The binder covered a mostly helical surface of an archaeal DUF309 domain-containing protein. This surface ran from an acidic patch, across aromatic and aliphatic side chains, to a polar region rich in amides and basic residues.

Target sequence: MPQPKARELSQDEMNLLEEGLEEFDNGRYWHAHESWEDLWNSLKRRFAPPEEVLLVQGMIQTSALLLHYENKNHRGVTSQWEKLYPKLQDWGVAWGLDIATHLTAIETFAADVNLWSKDPRGHLFPRA

Starting 64-residue minibinder: MPEDLTEEESQAFYEYVMAHNPELAHDLEPFYFPPSAENPVTPEIEREADRIIAIVRAQLAAQQ

The binder's first helix lay against target W30, E34, L67 and N71, and its second helix reached target H68, R75 and Q80. The following loop extended from target H33 and A64 to Q57, K83 and K87. All structures, and all gains, losses and neutral outcomes, were computed rather than measured. Each mutant was made from and compared with the baseline, the best design up to that point.

## Mutant 1: E7→R/Q11→Y

In the binder's first helix, E7 lay against the like-charged target E34, and Q11 rested on target W30. Predicted binding was improved, and both changes entered the baseline. R7 formed salt bridges with target E37 and D38 and a hydrogen bond to the E34 backbone, while Y11 stayed on target W30. Replacing repulsion with attraction probably helped, although the changes were not tested separately.

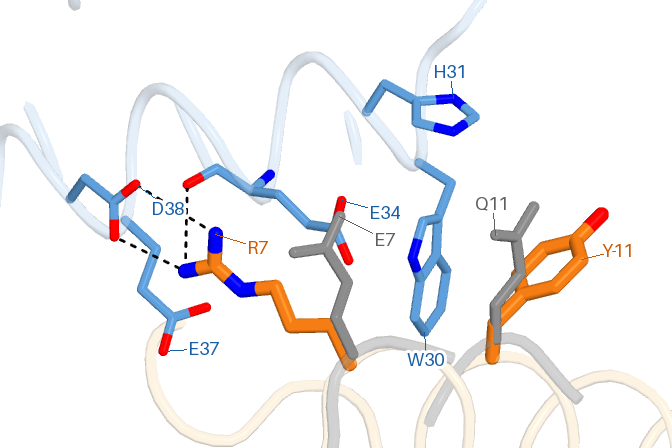
E7→R/Q11→Y beside target W30, E34, E37 and D38, with old side chains gray, new ones orange and target residues blue. The close-ups each come from a single predicted structure, whose polar contacts are dashed; the text counts only contacts that most of the models share.

## Mutant 2: R7→I/D27→I

Binder R7 paired with target E37 and D38, and binder D27, in the second helix, with target R75. Predicted binding was greatly reduced, and the binder could not be placed reliably. Isoleucine can form neither pairing, which was a plausible cause, but the share of each change was unresolved.

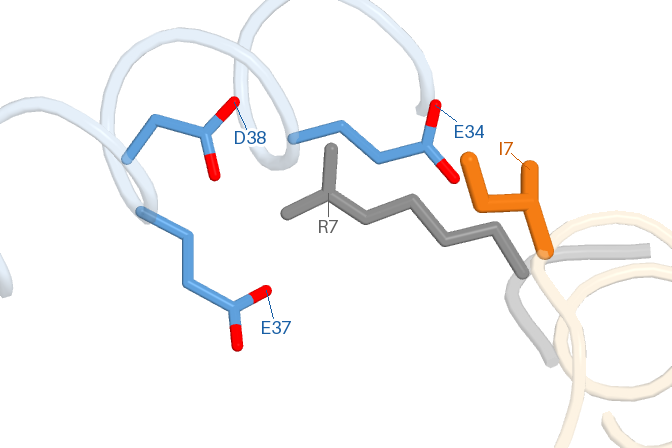
R7→I overlaid on the baseline pose, near target E34, E37 and D38.

## Mutant 3: M18→Y

M18, late in the binder's first helix, touched target N71. Tyrosine improved predicted binding and was carried forward. It lay against target H68, N71 and N73 and hydrogen-bonded to H68 and N73, suggesting that a ring with a polar tip suited this patch better than methionine. Elsewhere, the binder's S36 backbone gained a bond to target Q80, and binder H26 lost its bond to target S79.

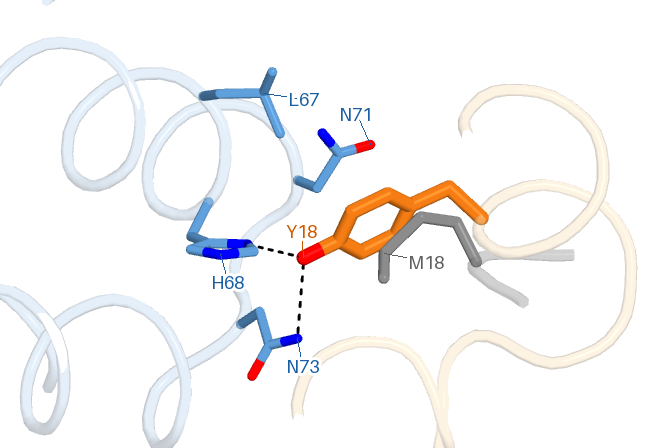
M18→Y with target L67, H68, N71 and N73.

## Mutant 4: Y14→N

Binder Y14, in the first helix, contacted target W30 and L67 and hydrogen-bonded to N71. A large reduction in predicted binding followed. Asparagine reached only target W30, and neighboring binder Y18 lost its contacts with target N73. The shorter side chain apparently could not span the hydrophobic and polar patches, and new hydrogen bonds elsewhere did not compensate.

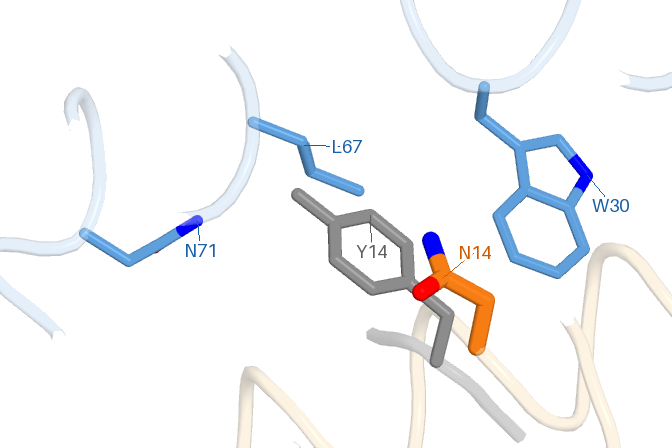
Y14→N with target W30, L67 and N71.

## Mutant 5: R7→L

In this baseline, binder R7 made salt bridges with target E34 and D38 and bonded to the E34 backbone. With leucine, predicted binding was sharply reduced. L7 still touched target E34 but made no polar contacts, implying that bulk alone was insufficient at the acidic patch.

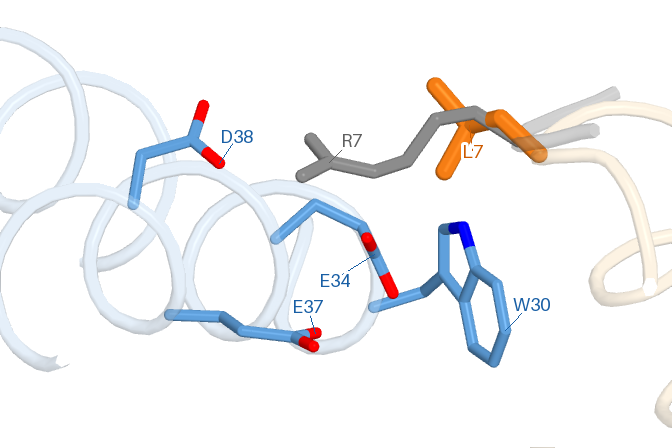
R7→L with target W30, E34, E37 and D38.

## Mutant 6: N39→I

N39, in the binder's loop, hydrogen-bonded to target K83. Predicted binding was greatly improved, and this mutant became the baseline. I39 only grazed target K83, which now bonded to the backbone of binder A37. Isoleucine may have favored a loop shape that presented this backbone group, but its own contacts did not explain so large a gain.

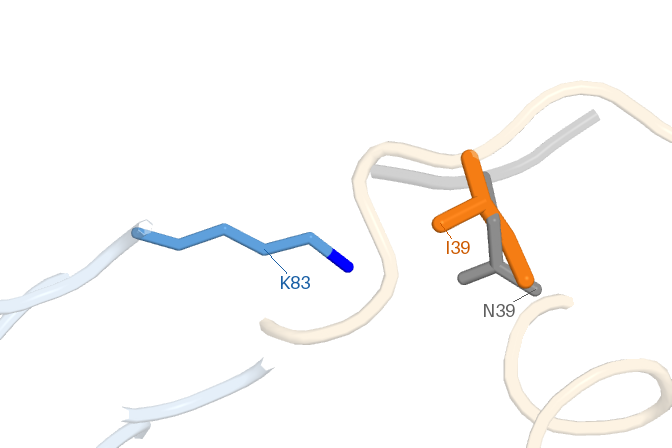
N39→I beside target K83.

## Mutant 7: Y18→L/E29→L

Binder Y18 hydrogen-bonded to target H68 and N73, and binder E29, in the second helix, to target H68 and Q80. Together, the changes strongly reduced predicted binding. L18 retained contact only with target N71, and L29 scarcely reached target H68. Loss of the polar network around that histidine was the likely cause, though neither change was isolated.

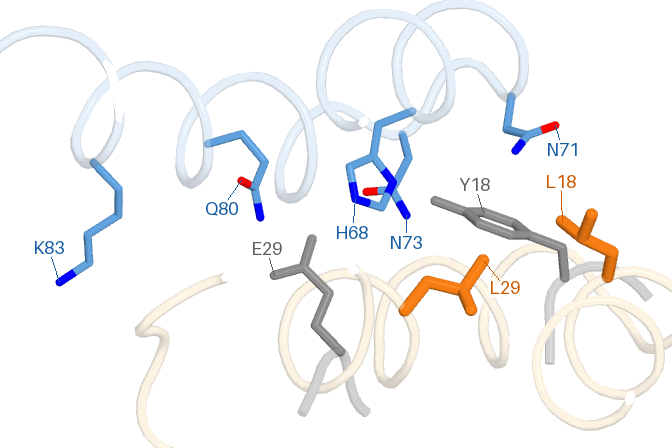
Y18→L/E29→L with target H68, N71, N73 and Q80.

## Mutant 8: R7→A

Binder R7 engaged the target's E34 backbone and the carboxylates of E37 and D38. Shortening it to alanine left predicted binding much reduced. A7 made only marginal contact with target W30 and E34. Since a small side chain fared poorly too, the leucine result probably reflected missing arginine interactions more than crowding.

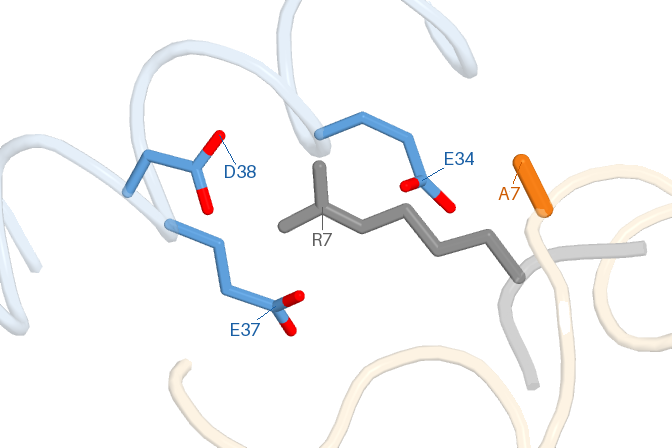
R7→A with target E34, E37 and D38.

## Mutant 9: E38→D

From the binder's loop, E38 hydrogen-bonded to target Q57 and Q61, lay along K83 and formed a salt bridge with K87. Predicted binding was greatly reduced despite the conserved charge. Aspartate kept only the contact with target K83, and the backbone bonds from binder S36 and A37 to target Q80 and K83 disappeared. The site appeared to need the reach of glutamate's extra methylene.

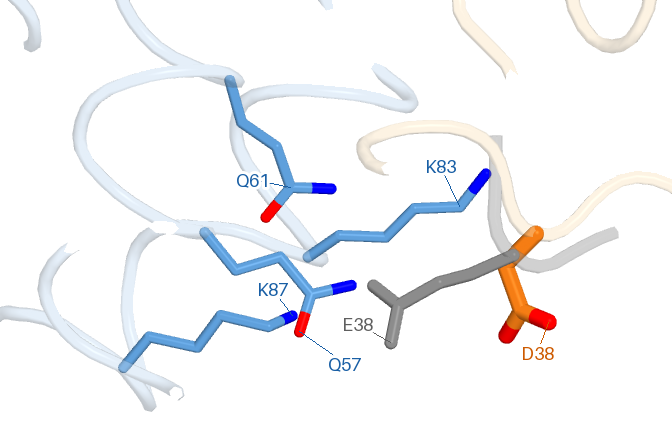
E38→D with target Q57, Q61, K83 and K87.

## Mutant 10: S36→D

Binder loop residue S36 hydrogen-bonded to target H33 and, through its backbone, to Q61 and Q80. This change reduced predicted binding by a wide margin. D36 bonded to target Q61, K83 and K87, but binder P35 and A37 lost their backbone bonds to target Q57 and K83. The new salt bridge to target K87 may have come at the cost of the loop's overall fit.

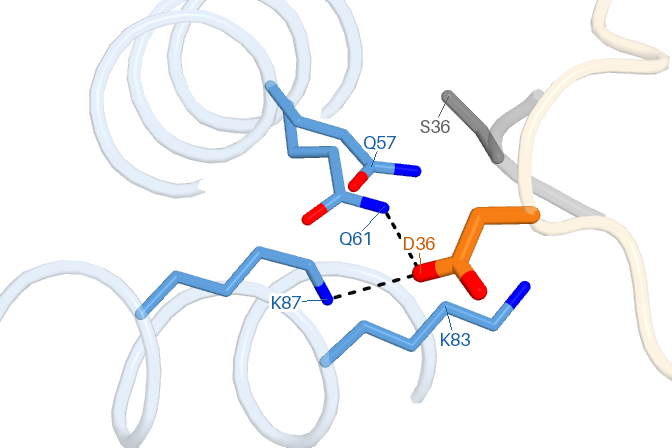
S36→D near target Q57, Q61, K83 and K87, with the baseline binder overlaid on the mutant pose.

## Mutant 11: R7→L/Y32→H

Binder R7 paired with the acidic patch, while binder Y32, in the second helix, rested against target W30 and H68. Predicted binding was strongly reduced. The binder shifted, leaving L7 against target W30 and E34, and H32 with a backbone bond to target W30. Binder Y14 also lost its bond to target N71. R7→L had been damaging alone, so the effect of histidine could not be judged.

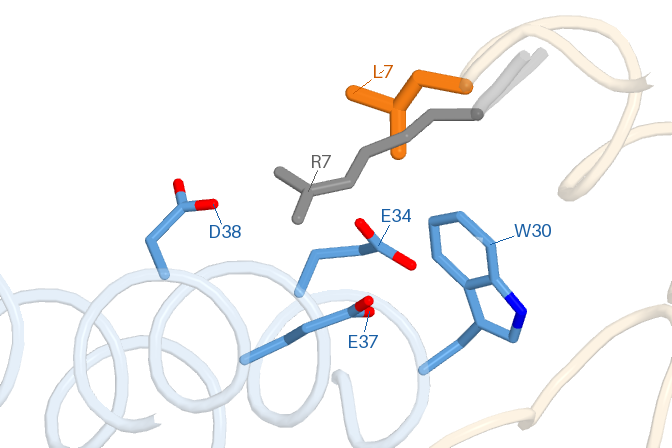
R7→L with target W30, E34, E37 and D38.

## Mutant 12: F33→Y

F33, at the start of the binder's loop, sat among target W30, H33, A64 and L67. Adding a hydroxyl greatly reduced predicted binding, and no dependable model of the complex emerged. The largely nonpolar pocket may have lacked room or a bonding partner for that group, but there were no reliable contacts to confirm this.

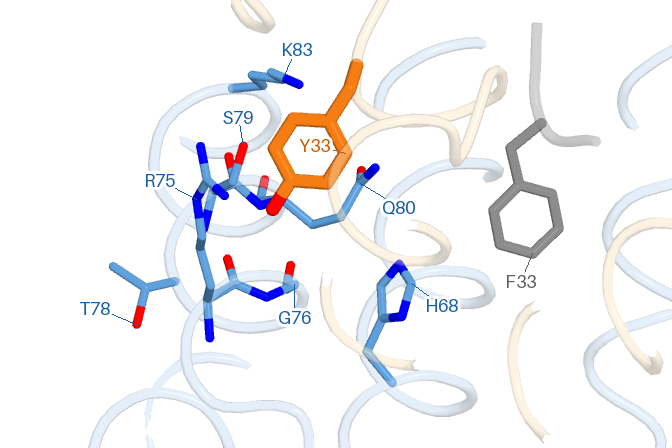
F33→Y overlaid on the baseline pose, with target H68, R75, S79, Q80 and K83.

## Mutant 13: R7→L

This single change was repeated on the baseline containing I39, where binder R7 formed salt bridges with target E37 and D38. Again, the reduction in predicted binding was large. This time the binder's placement was uncertain, consistent with arginine helping to anchor the first helix.

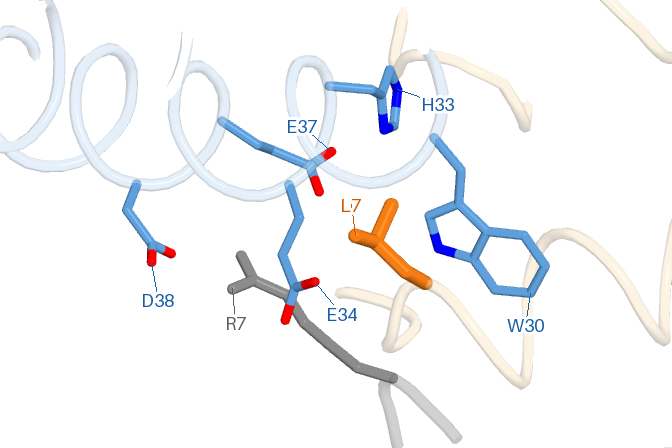
R7→L with target W30, H33, E34, E37 and D38.

## Mutant 14: E38→Y

Binder E38 linked target Q57, Q61, K83 and K87. Predicted binding was sharply reduced by tyrosine, which merely brushed target Q57 and K83. Binder P35 also lost contact with target H33 and I60. Taken with the aspartate result, this suggested that the site required both negative charge and suitable length.

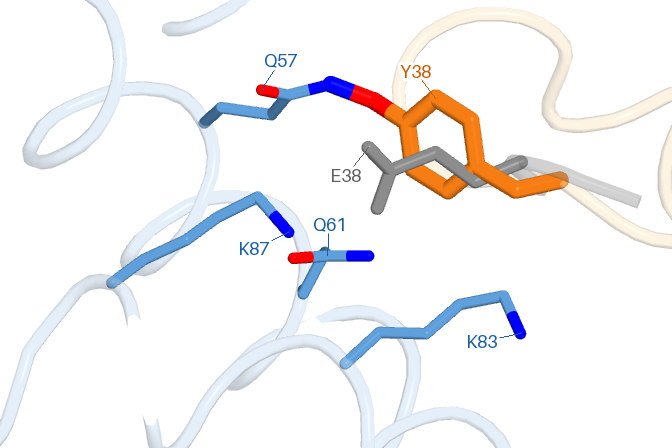
E38→Y with target Q57, Q61, K83 and K87.

## Mutant 15: Y32→V

The ring of binder Y32 lay against target W30 and H68. The mutant showed greatly reduced predicted binding. V32 offered only a backbone bond to target W30, and binder R7 and Y14 lost hydrogen bonds to target E34 and N71, although some contacts formed elsewhere. The large ring probably helped seat both helices.

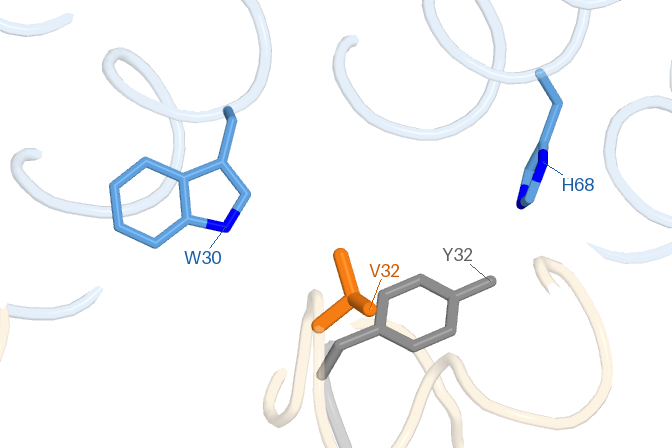
Y32→V with target W30 and H68.

## Mutant 16: P35→V

Binder loop residue P35 touched target H33, E37, W40 and I60, with a backbone bond to Q57. Valine improved predicted binding and joined the baseline. It preserved the backbone bond and most contacts, trading target H33 for packing against Q57. Binder F33 and S36 gained packing against target H68 and Q61, respectively, so removing the proline constraint may have let the loop settle more closely.

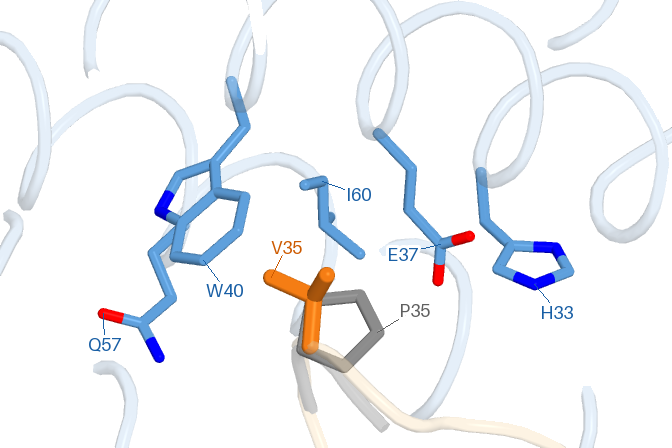
P35→V with target H33, E37, W40, Q57 and I60.

## Mutant 17: P22→Q

P22, at the start of the binder's second helix, made only glancing contact with target N73. Predicted binding was essentially unchanged, and the baseline kept proline. Q22 hydrogen-bonded to the backbone of target N71, but such a bond at the interface edge may have offered little advantage over bonding to water.

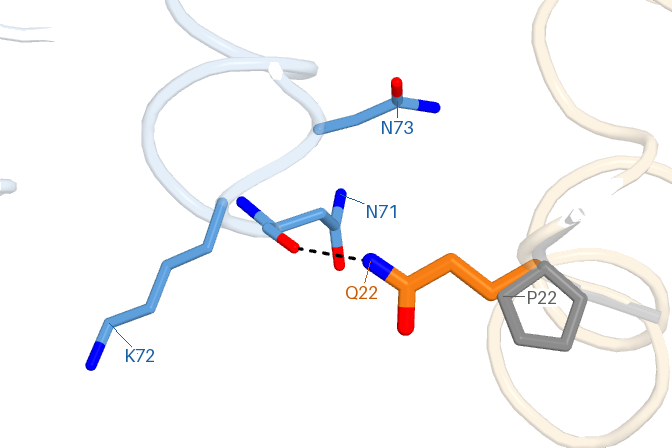
P22→Q with target N71, K72 and N73.

## The resulting design and the target's preferences

The best design was mutant 16, which carried E7→R/Q11→Y/M18→Y/P35→V/N39→I. Its predicted binding was greatly improved over the start, and its interface was modelled with confidence.

Final sequence: MPEDLTREESYAFYEYVYAHNPELAHDLEPFYFPVSAEIPVTPEIEREADRIIAIVRAQLAAQQ

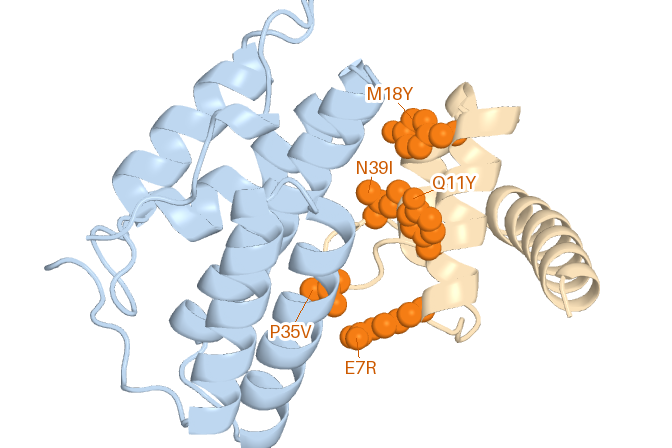
The final complex, with the target pale blue, the binder pale orange and side chains that differ from the start as orange spheres.

The predictions favored a binder with an aromatic center flanked by complementary charges. In the center, they favored phenylalanine at binder position 33 and tyrosines at 14 and 32 around target W30. Binder Y18 and E29 supplied hydrogen bonds around target H68. On one flank, arginine at binder position 7 suited the acidic patch. On the other, glutamate at binder position 38 reached target Q57, Q61 and K87. Binder Y11 and D27 contacted target W30 and R75, respectively, but their individual value was not established.

In the binder's loop, the predictions favored valine at 35, serine at 36 and isoleucine at 39, with backbone bonds to target Q57, Q61, Q80 and K83. They argued against nonpolar residues at binder position 7, smaller side chains at 14 or 32, paired leucines at 18 and 29, a hydroxyl on the ring at 33, aspartate at 36, and aspartate or tyrosine at 38.